Researcher: The target is an ABC transporter permease from Gammaproteobacteria.

Target sequence: LGMVPHATISAAQPLDDWQTVANAALRHREVVGAAPFAGLQGMLSYKGNMLPVLVNGIDPQEERKVSIVGEHIVQGSLDDLKPGEFGIVLGEITARRFHVNVGDKLTLIVPEATSAPGGITPRMQRFTIVALFRGGAELDNSLALIDIADAGQLLRLQPGQVPSVRLELKDLYQSPQVAAKVVKELGQG

Starting minibinder: DETYTPEEVREAFLENRDFYKEKQKEYIKPPEIYIVKDKDGNDVEYKVYEEKGGYGPFLPFFD

Predicted starting complex, target first:
């Protein structure tokens, strides 16, 4: 899991139509999958304990094109991630450390830099655990998944915007070179 | 259920900043940056990341 190189194309202005980027990438035979993606730094809180976490905002229907995480779900279902419902998928080790299971609720805290003095206005949102994964030692303790629309809400994006497109590439190709070609093609129209 | 002040949140993230930095350093190479023109002539910046661990890049974080 995660040993195959991936490339991510992120835009400084969130993408209004991630499928344009994805379709441009998929015209290259080196690209075997493309999906919308948001990465967030976060903190999980439960009963007075906090753990740092990295959060992937994903579209459950598209994620299987770029990831095998669905093959590593050990409880619950990735399909229970739905826009506006604030479901979260945890690694099994994270769940054990909090003594939580599918159906339990915890808080995800996401920092937001602002121009105001003090610099940070946090977003805190209650999430419901909908699934657990067992993918590999490091990810099981450090990664959580949420719906891409819920990630967008935490990032204060407009509905439908996503910050990036994640690509799955063949092992035989260098990922930055392919993604660079895709980006240059986007600029030519 | 739980509430925290903004300062408590800031301190929690600062105390754990090495977690985030080490994950990014270990699993995500620095991005390559491209500036291209859209069809209206405006500059558009893209960042291209290579990642190895399933974490993906993160939006800019506070200092």

Modeller: All structures and outcomes here are computed predictions, with no experimental confirmation.

Researcher: What do V9T and Y46L do to the starting binder?

Modeller: It ranks about the same, so the starting design remains the current lead. In the helix, Thr9 keeps valine's contact with target Pro122 but loses Ile109. On the second strand, Leu46 still meets target Ala11 and Val183, but not Ile9 or Leu186. The pose also shifts, and new contacts elsewhere may offset those losses.

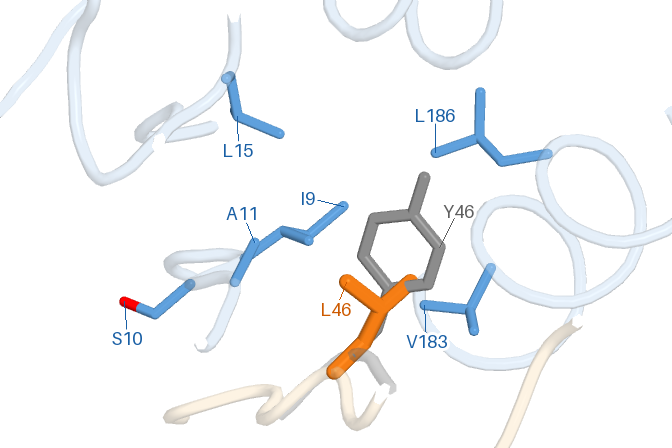
Y46L, with the old side chain gray, the new one orange, and target residues including Ile9, Ala11, Val183 and Leu186 blue. These views use one predicted model apiece and draw its polar contacts as dashes; the discussion ignores those that don't recur across predictions.

Researcher: How about N16V with F58M?

Modeller: Computed binding goes down. Val16 in the helix adds contacts with target Gln41 and Gly42, while Met58, in the C-terminal loop, loses the ring's contact with Gln41. Binder Asp1 also loses its salt bridge to target Arg126. Either mutation could be responsible.

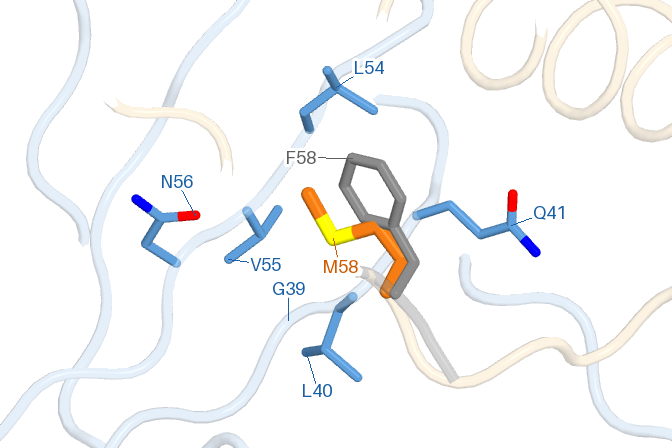
F58M beside target Gly39, Leu40, Gln41 and Leu54.

Researcher: And K47E with K52L?

Modeller: The ranking holds level, and neither is kept. Strand position 47 hydrogen-bonds to target Ser10 through the backbone, which may explain why it tolerates a reversed charge. In the following loop, Lys52 only grazes target Met3, and leucine finds no lasting partner.

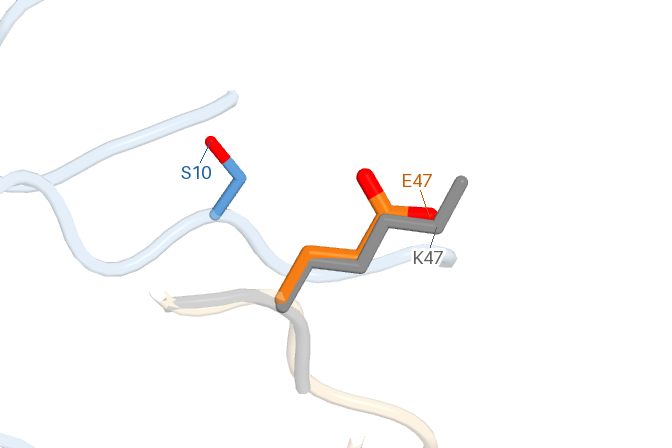
K47E beside target Ser10.

Researcher: What happens with E51T alone?

Modeller: Computed binding goes up, making this the current lead. At the end of the second strand, threonine keeps the backbone bond to target His6 but gives up glutamate's hydrogen bond to Thr8 and salt bridge to Arg166. Elsewhere, binder Tyr49 gains contact with target Ser10, and binder Tyr55 hydrogen-bonds to target Glu138. Threonine's branched side chain favors strands, so it may steady the pairing.

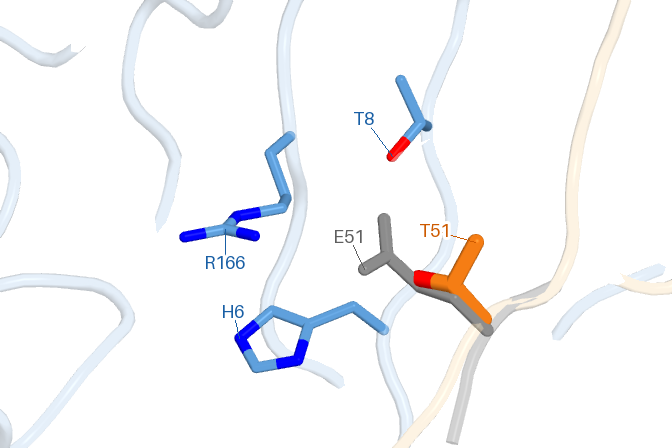
E51T with target His6, Thr8 and Arg166.

Researcher: Building on that, what do F13M and E50D give?

Modeller: The design ranks worse. Phe13 in the helix spans target Gln41, Gly42, Met43, Ile109 and Pro111; methionine loses Gln41 and Ile109. On the strand, Asp50 trades contact with target Leu172 for a hydrogen bond to Ser175. A broad ring may cover its largely nonpolar patch better than a flexible chain, though this step doesn't separate the mutations.

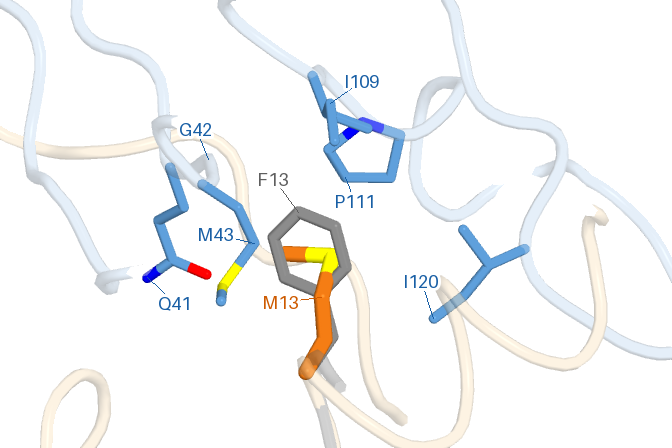
F13M among target Gln41, Met43, Ile109 and Pro111.

Researcher: What about R10K and G53S?

Modeller: That pair lowers computed binding. Neither arginine nor lysine at helix position 10 holds onto the target. Loop residue Gly53 brushes target Met3 and Leu139, whereas serine makes a backbone hydrogen bond to Arg166. These contacts don't explain the drop; losing glycine's flexibility might contribute.

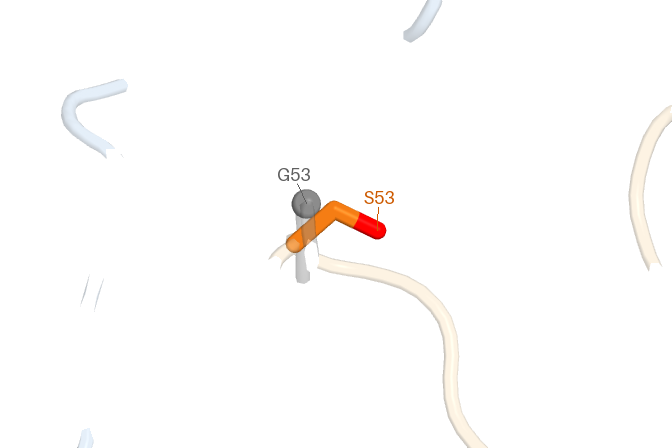
G53S in the binder.

Researcher: How do Y4F and G56Q fare?

Modeller: They rank far worse. Near the N-terminus, removing Tyr4's hydroxyl removes its hydrogen bond to target Ser45, and contact with Ile109 goes too. Gln56 reaches target Thr8, Phe37 and Arg166 where glycine made little contact, but binder Gly54 loses its backbone bond to target Asn56. The missing hydroxyl, a disturbed loop or both could account for it.

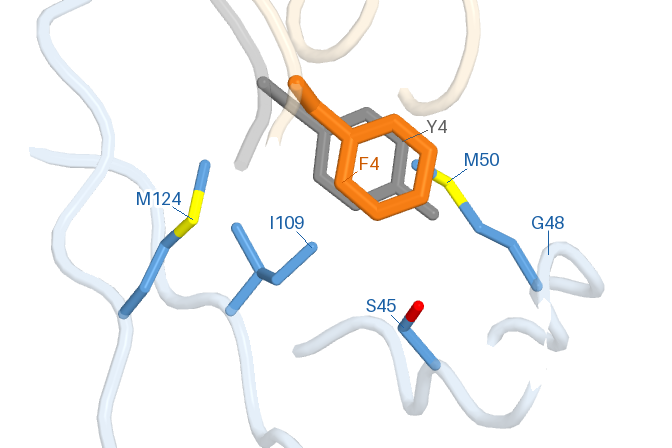
Y4F near target Ser45, Met50, Ile109 and Met124.

Researcher: What comes of E2D with K52L?

Modeller: Computed binding is essentially unchanged, so the current lead stays. At the N-terminus, Asp2 preserves glutamate's hydrogen bonds to target Ser45, Lys47 and Gly48 and adds one to the Tyr46 backbone. Leu52 now lies against target Pro5 and Leu172. The extra contacts bring no evident advantage.

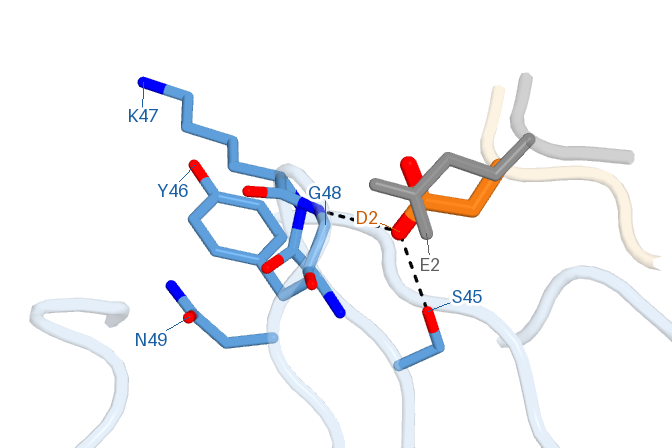
E2D beside target Ser45, Tyr46, Lys47 and Gly48.

Researcher: And F61Y by itself?

Modeller: It ranks much the same and isn't kept. This ring near the C-terminus exchanges target Pro111 for Gln41, apparently an even trade.

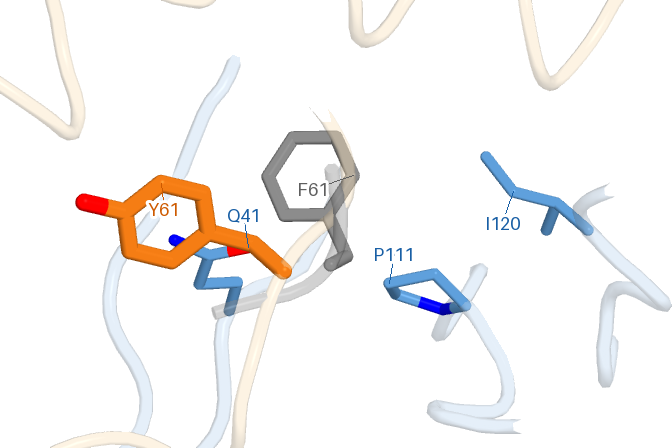
F61Y with target Gln41, Pro111 and Ile120.

Researcher: What do N16Q and Y27D do in the helix?

Modeller: Computed binding falls. Gln16 touches target Met43 and Pro52, as asparagine does. Tyr27 skims target Glu138, while aspartate makes no stable contact. An acid near that glutamate may be unfavorable, but binder Gly54 also loses its bond to target Arg166, and neither mutation is isolated.

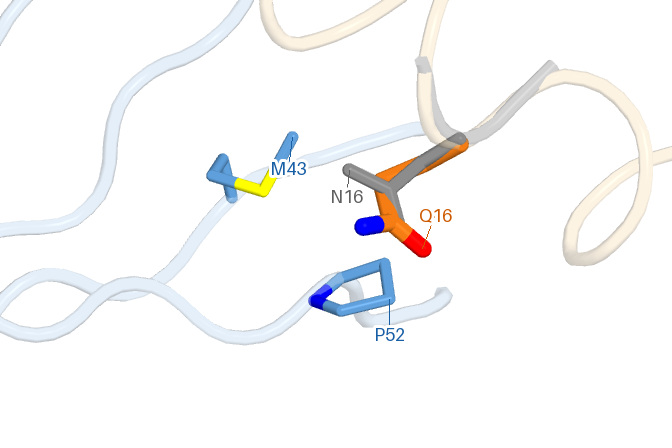
N16Q beside target Met43 and Pro52.

Researcher: How about K52Y and P60L?

Modeller: This ranks better, and both join E51T in the current lead. Tyr52 rests against target Pro5, where lysine had no settled contact; aromatic rings often stack well on proline. Position 60 stays at the fringe of target Gln41, but replacing proline may let the loop adjust, and binder Phe61 gains contact with target Ala113. Either or both could supply the gain.

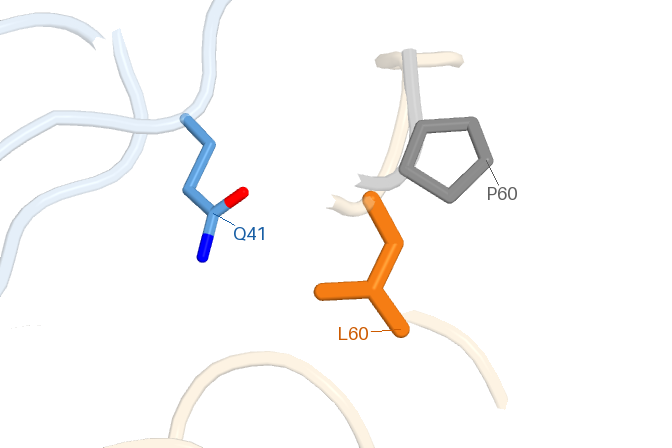
P60L near target Gln41.

Researcher: From there, what about Y20L and L59I?

Modeller: Computed binding goes down sharply. Leu20 in the helix still touches target Gln41, Pro52 and Leu54, but cannot replace tyrosine's hydrogen bond to the Gly42 backbone. Binder Phe13 and Phe19 lose contacts too. Loop position 59 hardly meets the target with either residue, which casts suspicion on Y20L without isolating it.

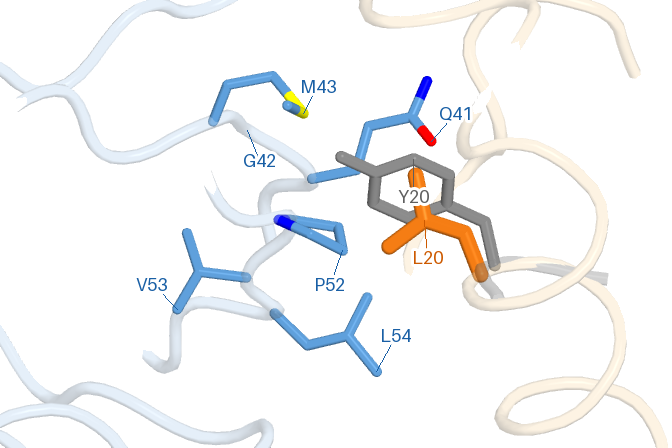
Y20L among target Gln41, Gly42, Pro52 and Leu54.

Researcher: And V36I together with F61Y?

Modeller: There is no real change in rank, so neither carries forward. On the first strand, the larger Ile36 reaches target Val183 as well as Gly187. Tyr61 keeps phenylalanine's contacts and adds target Glu112. Slightly more bulk seems merely tolerated here.

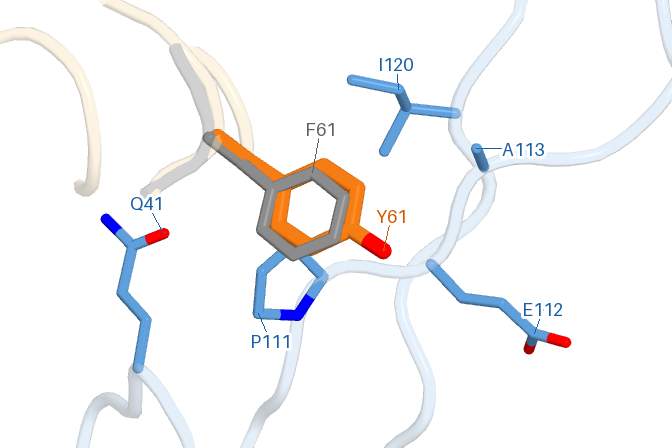
F61Y near target Pro111, Glu112, Ala113 and Ile120.

Researcher: What if Y20L is paired with F58Y?

Modeller: The result ranks far worse. Leu20 again lacks the bond to target Gly42. Tyr58 loses target Gln41 but gains Val55 and a hydrogen bond to Asn56. Both steps containing Y20L drop steeply, suggesting that Tyr20 matters, although F58Y may contribute.

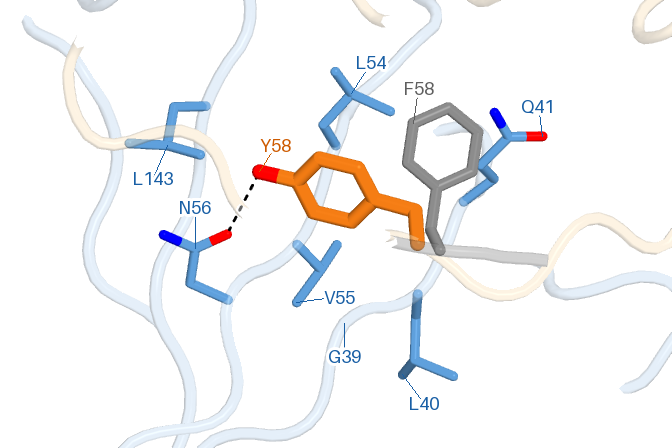
F58Y among target Gln41, Leu54, Val55 and Asn56.

Researcher: What does F58V do alone?

Modeller: Computed binding stays about level, and the current lead keeps phenylalanine. Valine reaches the same target residues, Gly39, Leu40, Gln41 and Leu54, so this loop site doesn't appear to require a ring.

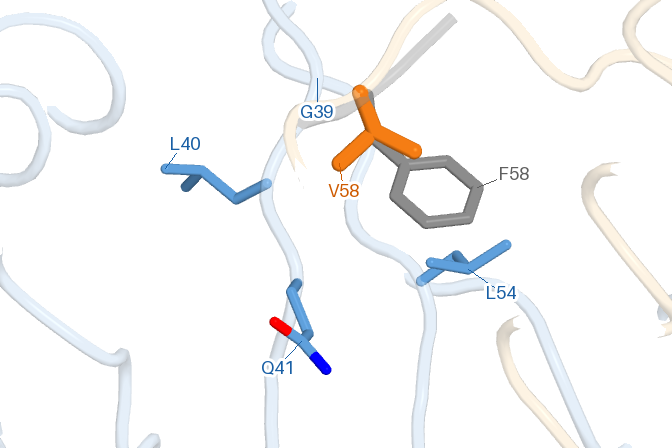
F58V beside target Gly39, Leu40, Gln41 and Leu54.

Researcher: And F61Y alone on the current lead?

Modeller: It ranks about equal and isn't adopted. Tyrosine retains the backbone bond to target Gln41 and contacts with Pro111, Ala113 and Ile120, adding Glu112 and a hydrogen bond to the Ala113 backbone. That bond may only repay the cost of taking the hydroxyl out of water.

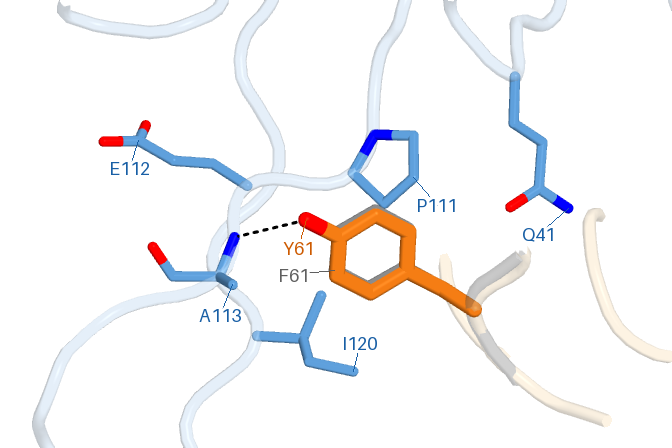
F61Y with target Gln41, Pro111, Glu112 and Ala113.

Researcher: Which design is best overall?

Modeller: The one carrying E51T, K52Y and P60L. It ranks far better than the start, and its interface is predicted with confidence.

Final sequence: DETYTPEEVREAFLENRDFYKEKQKEYIKPPEIYIVKDKDGNDVEYKVYETYGGYGPFLLFFD

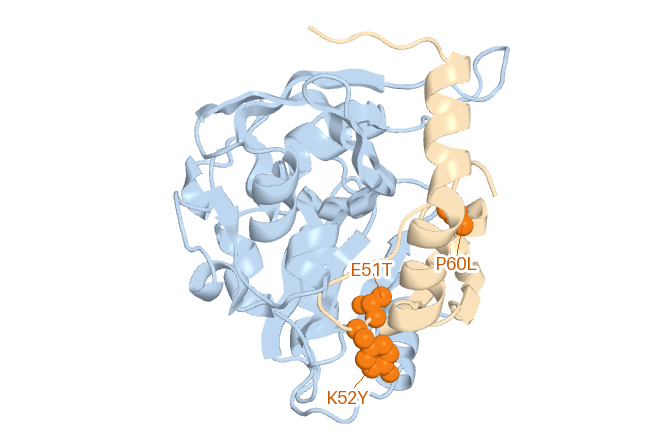
The final complex, with the target pale blue, the binder pale orange, and the E51T, K52Y and P60L side chains as orange spheres.

Researcher: What does this target want from a binder?

Modeller: The predictions favor a strand whose backbone, at binder positions 45, 47, 49 and 51, pairs with target Ala12, Ser10, Thr8 and His6. Threonine is preferred to glutamate at 51, even at the cost of a salt bridge. In the loop beyond, Tyr52 and Leu60 are favored as a pair.

They also favor keeping binder Phe13's ring across target Met43, Ile109 and Pro111, and tyrosines at binder positions 4 and 20 to hydrogen-bond with target Ser45 and Gly42. There is more latitude elsewhere in the binder: either acid at 2, phenylalanine or valine at 58, and phenylalanine or tyrosine at 61.

The changes most worth avoiding are Y20L and the combination of Y4F with G56Q. Replacing binder Phe13, Asn16 or Gly53, or putting an acid at 27, also accompanies lower computed binding, though all these warnings rest on paired mutations. Extra contacts alone often leave the ranking unchanged.